Student: The target is small ribosomal subunit protein uS19: MGRSLKKGPFVDDHLMKKVEAQQGAEKKKVIKTWSRRSTIFPSFVGFTIAVYDGRKHVPVYIQEDMVGHKLGEFAPTRTYRGHVADDKKTKR

The starting nanobody is: EVQVVESGGGLVQPGGSLRLSCAASGFSFSEQLVELGWYRQAPGNQHERVAIILLNDLTRYPDSVKGRFTISRDNAKNTGYLQMNSLKSEDTAVYYCATTVLGEDDYVSRYWGQGTQVTVSS

The two are predicted to dock like this:
């Protein structure tokens, strides 16, 4: 029987500071972050956090049901699929 | 001037369906919409989110409506939709559309409609 290791959820200090700086602000600015592995805390609810996906920051409006998830889950890294251009070469 | 207007609410029997619309003006879905969500509020309760659709068409639903409600949007019409199927009496509420919009200097605004009543009663 192994002892459960209890570890608090990770959050980037820079991200947390940016959230705290805007608490109570009448107008909120998008908060940019590269920290895809940060856990969404309850205090993040109501903020828009733009999460880097490898190409650009994707803005995500944080809601209650996202708490406990990681930011990167809402800005998946994109394998280039492109729009299907109206293309002359169709395999089908 | 930004406007968000819901429509499509009404009285319906249990098991029925409704489709709500969320027409927006004063900003562009294709250029500025971060997120569109549908929320509901029954008397004495807080707002509950029942659907969101993100920039890349990712959708999320709480367990209470998953499989019954479908959110969508039409960027060309600047309009969002909520298809509600298999309605239950506990779905009775005022339904609100809310849009999260990216403005100048990275400021974010949210715009809510006036709400549309959905009543599910036998």
């Amino acid at each position: 029987m192994g002892r459960s290791l209890k570890k608090g959820p990770f959050v980037d200090d820079h991200l947390m500071k940016k959230v705290e700086a805007q608490q109570g602000a009448e107008k909120k600015k998008v908060i940019k972050t590269w920290s895809r592995r940060s856990t969404i805390f309850p205090s993040f609810v109501g903020f828009t956090i733009a999460v880097y996906d490898g190409r650009k920051h994707v803005p995500v409006y944080i809601q209650e049901d996202m708490v406990g998830h990681k930011l990167g889950e809402f800005a998946p890294t994109r394998t280039y699929r492109g729009h299907v251009a109206d293309d002359k070469k169709t395999k089908r | 001037e930004v406007q968000v207007v819901e429509s499509g609410g009404g009285l319906v029997q249990p098991g029925g369906s409704l489709r709500l619309s969320c027409a927006a003006s004063g900003f562009s879905f294709s250029e500025q919409l971060v997120e569109l969500g549908w929320y509901r509020q029954a008397p004495g309760n807080q707002h509950e989110r029942v659907a969101i659709i993100l920039l890349n068409d990712l959708t999320r639903y709480p367990d209470s409506v998953k499989g019954r409600f479908t959110i969508s949007r039409d960027n060309a019409k600047n309009t969002g939709y909520l298809q509600m199927n298999s309605l239950k009496s506990e779905d009775t509420a005022v339904y609100y559309c809310a849009t999260t919009v990216l403005g100048e200097d990275d400021y974010v605004s949210r715009y809510w409609g006036q709400g549309t009543q959905v009543t599910v009663s036998s």

All structures and binding changes here are computational predictions, not lab measurements.

How would you classify the effect of Leu55Ser + Asp105Gly on binding, numbering the nanobody sequentially: increased, decreased or unchanged?

Tutor: Greatly increased, in the prediction, so this design becomes the current lead. Leu55 in CDR2 rests against the target's Pro59, whereas serine only grazes that proline and neighbouring Val58. Position 105 in CDR3 just brushes target Lys29 either way. These contacts don't explain the gain, and neither swap can take the credit alone.

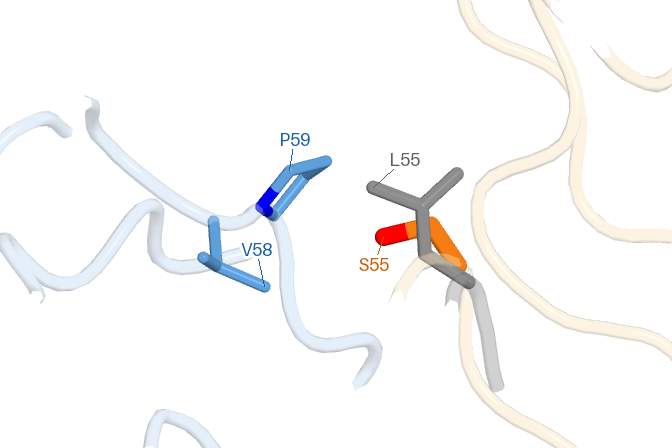
Leu55Ser, with the old side chain in gray, the new one in orange, and target Val58 and Pro59 in blue. These views use one predicted model apiece and draw its polar contacts as dashes; a bond that most other predictions lack is treated as absent in the text.

Student: Does Leu54Val + Val108Ala leave the current lead's affinity intact?

Tutor: No, predicted affinity drops sharply. Shortening CDR2's Leu54 removes its faint contact with target Val60 and Phe74. In CDR3, Ala108 still meets target Thr48 but loses valine's backbone hydrogen bond to target Lys28. Alanine has the same backbone groups, so the loop probably shifts, though either swap could be responsible.

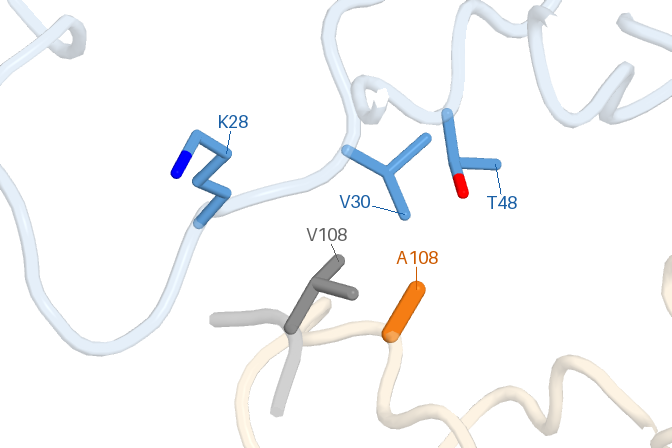
Val108Ala beside target Lys28, Val30 and Thr48.

Student: Is Asp106Ile a neutral change?

Tutor: No, it's predicted to be highly detrimental. Asp106 in CDR3 pairs its backbone with that of target Val30. The variant can't be placed reliably on the target, so its contacts are unknown. Perhaps a branched, greasy residue disturbs the loop shape that the pairing needs.

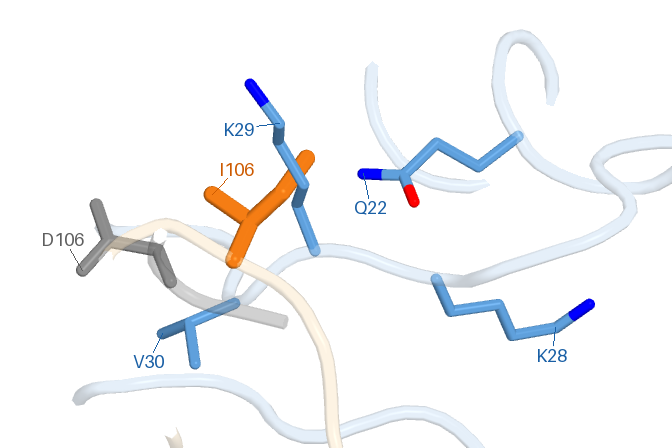
Asp106Ile laid onto the earlier design's pose, near target Gln22, Lys28, Lys29 and Val30.

Student: Hypothetically, would Val108Met make binding worse or better?

Tutor: Much worse, as modelled. The binder's Val108 sits against target Thr48 while its backbone bonds to target Lys28. With methionine, no dependable arrangement emerges. Compact, branched valine favors an extended backbone and may fit where a long, flexible chain doesn't.

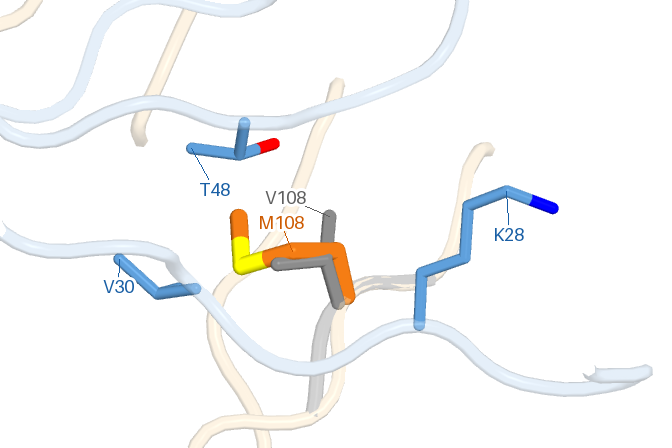
Val108Met with target Lys28, Val30 and Thr48.

Student: Does Asn56Gly strengthen binding?

Tutor: No, predicted binding gets weaker. Asn56 in CDR2 leans on target Val58 and hydrogen-bonds to the backbone of target Phe74. Glycine keeps neither contact, and framework Tyr39 loses its hydrogen bond to target Gln63. New packing by binder Val34 and Ile52 apparently doesn't compensate.

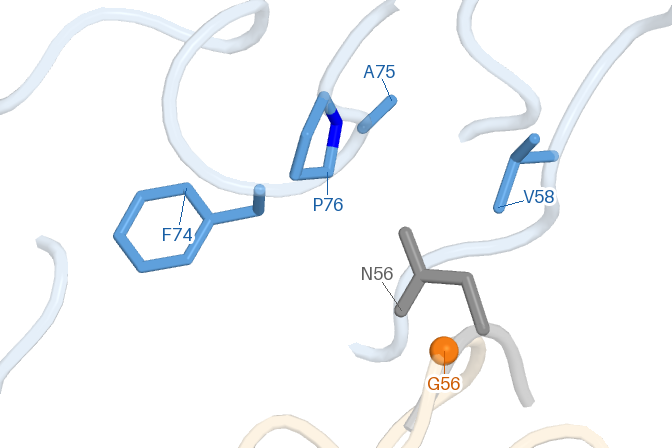
Asn56Gly near target Val58, Phe74, Ala75 and Pro76.

Student: Explain what Arg110Phe does to binding.

Tutor: It probably impairs binding, though the prediction leaves some doubt. Arg110 in CDR3 lies against target Tyr61, while phenylalanine finds no lasting contact. Pairing two aromatic rings sounds attractive, but a rigid ring may not reach where flexible arginine does.

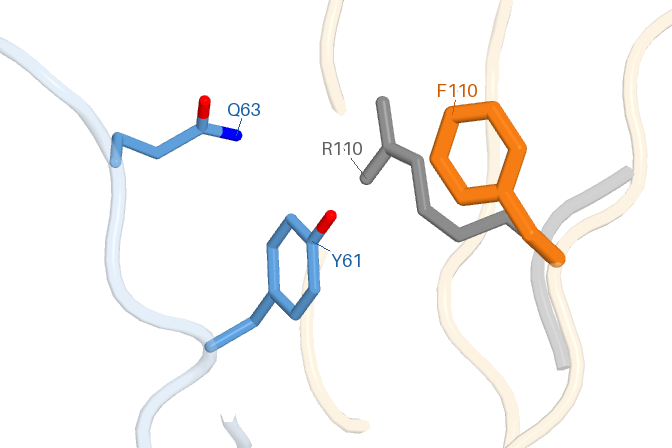
Arg110Phe beside target Tyr61 and Gln63.

Student: Is binding increased, decreased or unchanged with Glu35Met + Tyr107Trp?

Tutor: Decreased, by the prediction. Glu35 in CDR1 touches target Tyr61 and hydrogen-bonds to target Gln63. Methionine keeps the first contact and adds target Val60, but gives up the bond. In CDR3, tryptophan retains Tyr107's contacts with target Lys27 and Lys29 and adds Lys28. The lost bond may outweigh the extra packing, but the two swaps can't be separated.

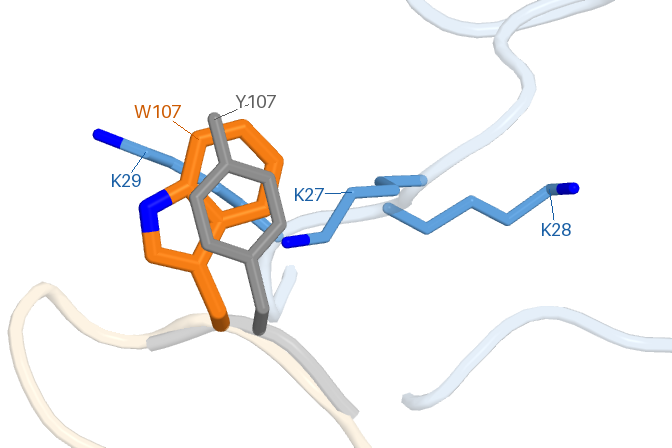
Tyr107Trp with target Lys27, Lys28 and Lys29.

Student: Does affinity stay intact with Arg60Lys + Tyr107Leu?

Tutor: No, computed affinity falls steeply. Arg60 in CDR2 forms a salt bridge with target Asp65 and rests on target Phe74, while binder Tyr107 lies along target Lys27 and Lys29. The variant's placement is too uncertain to read. Both swaps remove a flat group suited to packing, and either loss might matter.

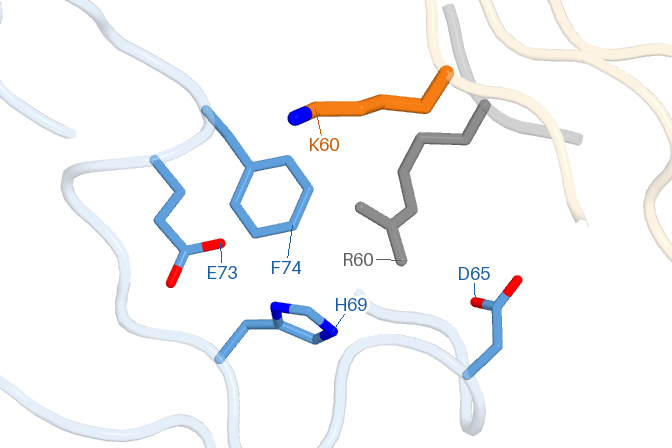
Arg60Lys near target Asp65, His69, Glu73 and Phe74.

Student: Is Glu35Arg neutral as far as binding goes?

Tutor: No, it's expected to be very harmful. The binder gives up the glutamate that engages target Tyr61 and Gln63, and no trustworthy complex results. A longer, positive side chain plausibly fits poorly here, especially on a target rich in lysine and arginine.

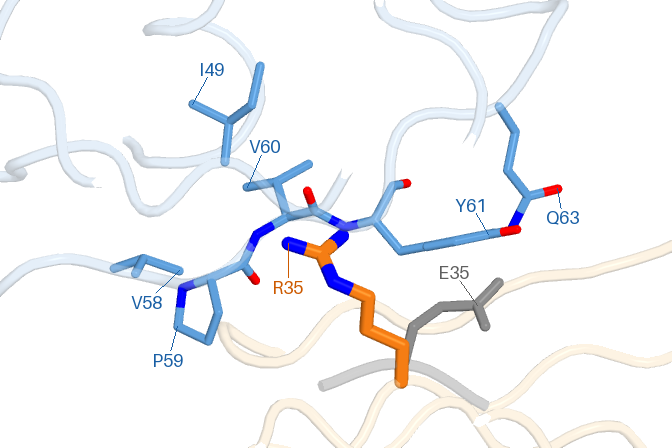
Glu35Arg laid onto the earlier design's pose, with target residues including Val60, Tyr61 and Gln63.

Student: Would Arg60Phe make this a worse binder or a better one?

Tutor: Better, the prediction says, and this design becomes the current lead. Binder position 60 loses its salt bridge to target Asp65 but stays against target Phe74. That suggests the charge pair is dispensable, and that an aromatic ring suits this hydrophobic neighbour better.

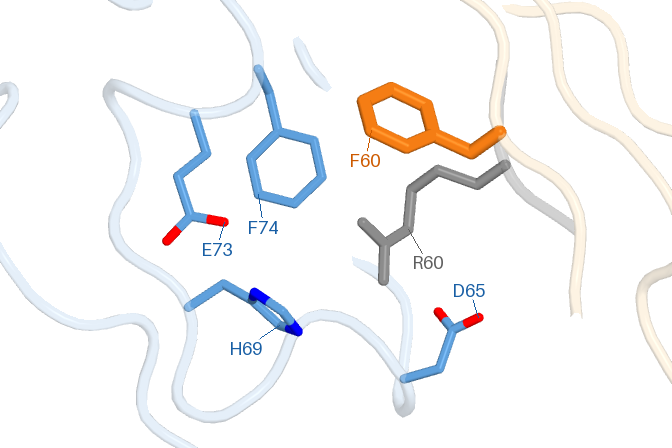
Arg60Phe near target Asp65, His69, Glu73 and Phe74.

Student: Does Leu58Trp strengthen binding?

Tutor: No, modelled binding gets far weaker. Leu58 in CDR2 nestles against target Phe74 and Pro76, whereas tryptophan leaves both and meets target Tyr80. Its double ring seems too bulky for the space leucine fills.

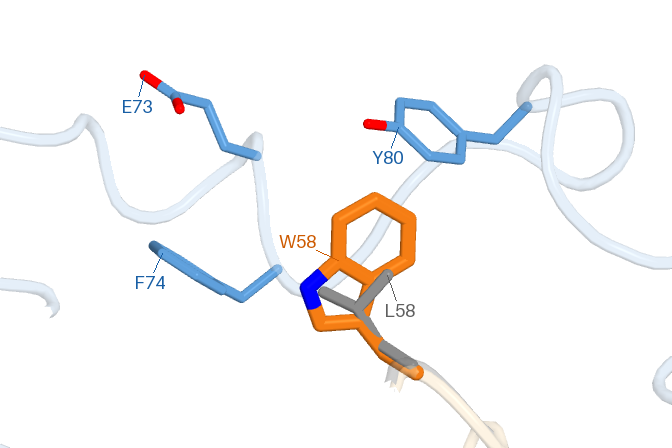
Leu58Trp, with the old binder laid onto the new pose, near target Glu73, Phe74 and Tyr80.

Student: What does Leu36Val + Arg110Leu do to binding?

Tutor: It severely impairs predicted binding. Leu36 in CDR1 has no regular contact with the target, while binder Arg110 rests on target Tyr61. The variant has no reliable placement. Losing arginine may hurt, as the phenylalanine swap there suggests, but Leu36 could also support the nanobody's own fold.

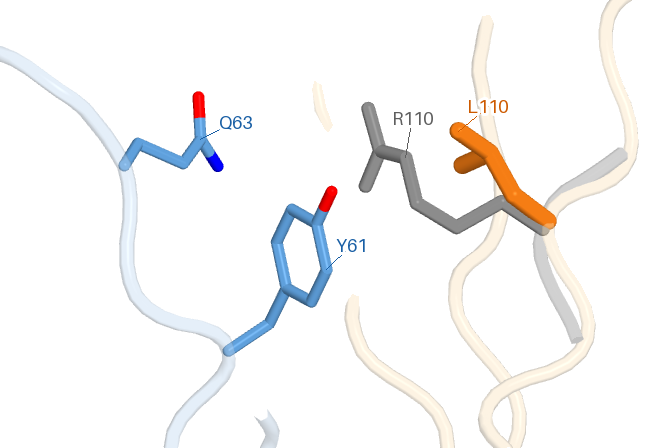
Arg110Leu laid onto the earlier design's pose, beside target Tyr61 and Gln63.

Student: Classify binding after Thr100Ser as increased, decreased or unchanged.

Tutor: Decreased, and by a large predicted margin. Both residues at this CDR3 position touch target Tyr61. Elsewhere, binder Glu35 gains packing on that ring, and framework Arg49 loses a hydrogen bond to target Gln63. Threonine's methyl group may steady the loop, but the contacts don't account well for so large a drop.

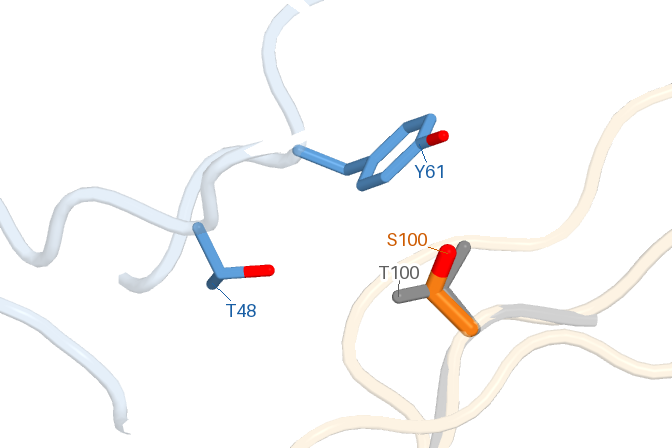
Thr100Ser with target Thr48 and Tyr61.

Student: Does Glu104Pro leave affinity intact?

Tutor: Yes, expected affinity is about the same. Neither residue at this CDR3 position holds on to the target, which may explain the tolerance. Binder Leu54 picks up contact with target Phe74 without evident benefit, and the swap isn't carried forward.

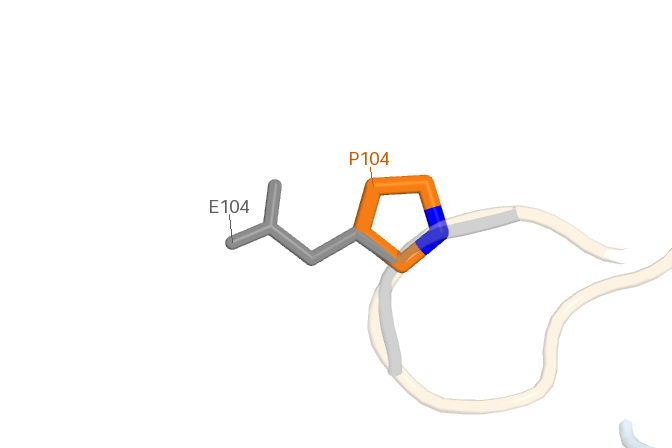
Glu104Pro, with no target residue close enough to be drawn.

Student: Is Leu102Ile a neutral swap?

Tutor: No, it's predicted to be beneficial, and it joins the current lead. Leu102 in CDR3 only skims target Val30, while isoleucine settles against both Val30 and Pro59. Binder Val34 also gains contact with target Thr48 and Val60, and binder Glu35 with target Tyr61. Moving the branch nearer the backbone seems to improve the fit to this nonpolar patch.

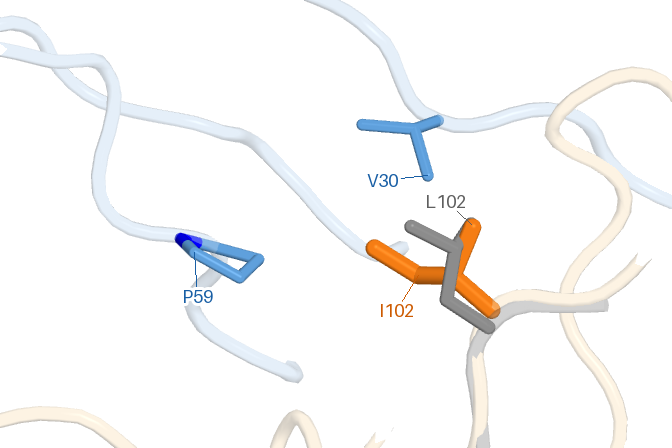
Leu102Ile beside target Val30 and Pro59.

Student: Hypothetically, would Val34Glu + Tyr107His make binding worse or better?

Tutor: Far worse, as computed. Val34 in CDR1 sits among target Thr48, Pro59 and Val60, and binder Tyr107 lies along target Lys27 and Lys29. The new contacts can't be established. Burying a charge in that largely nonpolar patch is likely costly, though the smaller histidine ring may contribute.

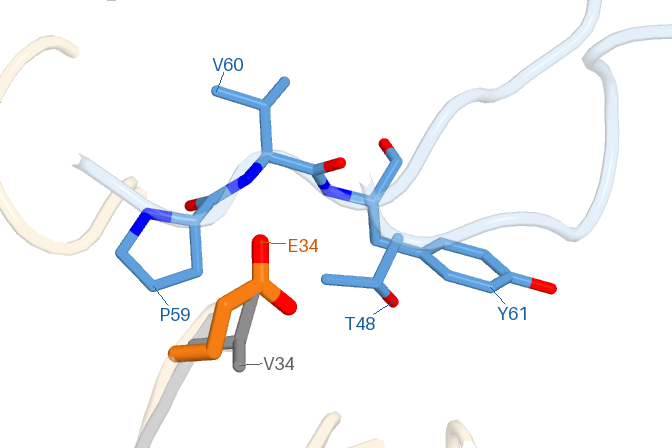
Val34Glu laid onto the earlier design's pose, near target Thr48, Pro59, Val60 and Tyr61.

Student: Does Ser55Glu + Val108Tyr strengthen binding?

Tutor: No, predicted binding is much weaker. Binder Ser55 lightly brushes target Val58 and Pro59, while binder Val108 fits against target Val30 and Thr48 and bonds to the Lys28 backbone. No convincing complex emerges for the variant. Tyrosine may crowd position 108, consistent with the methionine result, but the glutamate's share is unknown.

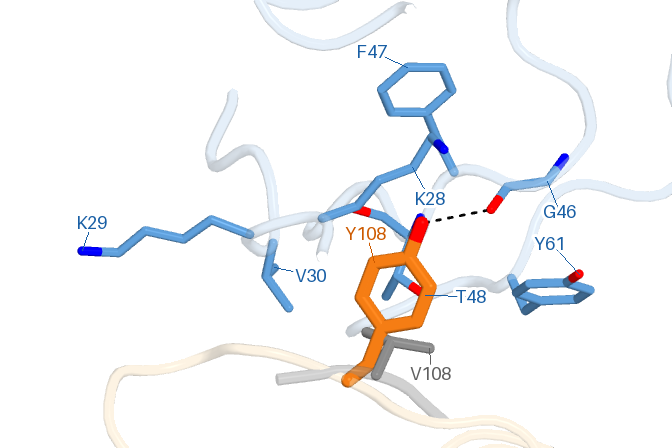
Val108Tyr with target residues including Lys28, Val30, Thr48 and Tyr61.

Student: Which design ranks best overall?

Tutor: The one carrying Leu55Ser + Arg60Phe + Leu102Ile + Asp105Gly. Its interface is confidently modelled, and it is predicted to bind far better than the start. Its sequence is: EVQVVESGGGLVQPGGSLRLSCAASGFSFSEQLVELGWYRQAPGNQHERVAIILSNDLTFYPDSVKGRFTISRDNAKNTGYLQMNSLKSEDTAVYYCATTVIGEGDYVSRYWGQGTQVTVSS

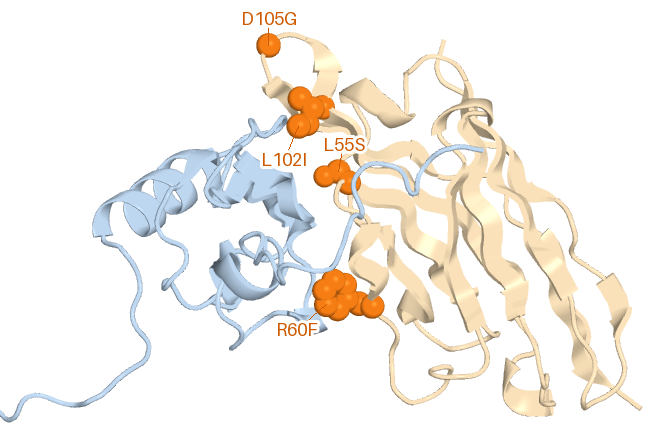
The whole final complex, with the target in pale blue, the binder in pale orange, and side chains that differ from the start as orange spheres.

Student: What does this target want from a binder?

Tutor: The predictions favor compact, branched hydrophobic residues, Val34, Ile102 and Val108, against the target patch of Val30, Thr48, Pro59 and Val60. Beside it, binder Asp106 and Val108 pair their backbones with target Val30 and Lys28, and the ring of binder Tyr107 lies along target Lys27 and Lys29.

Around target Phe74, they favor the binder's hydrophobic Leu54, Leu58 and Phe60, with Asn56 bonding to the target backbone. Target Tyr61 takes packing from binder Glu35, Thr100 and Arg110. Polar partners complete the interface: binder Glu35 and Tyr39 for target Gln63, and binder Arg49 for target Asp65. Small residues at binder positions 55 and 105 are favored as a pair, and position 104 tolerates proline.

The predictions argue against extra bulk at binder positions 58 and 108, arginine at 35, isoleucine at 106, and trimming Asn56 or Thr100. With less certainty, they also discourage placing a charge at 34 or replacing Arg110.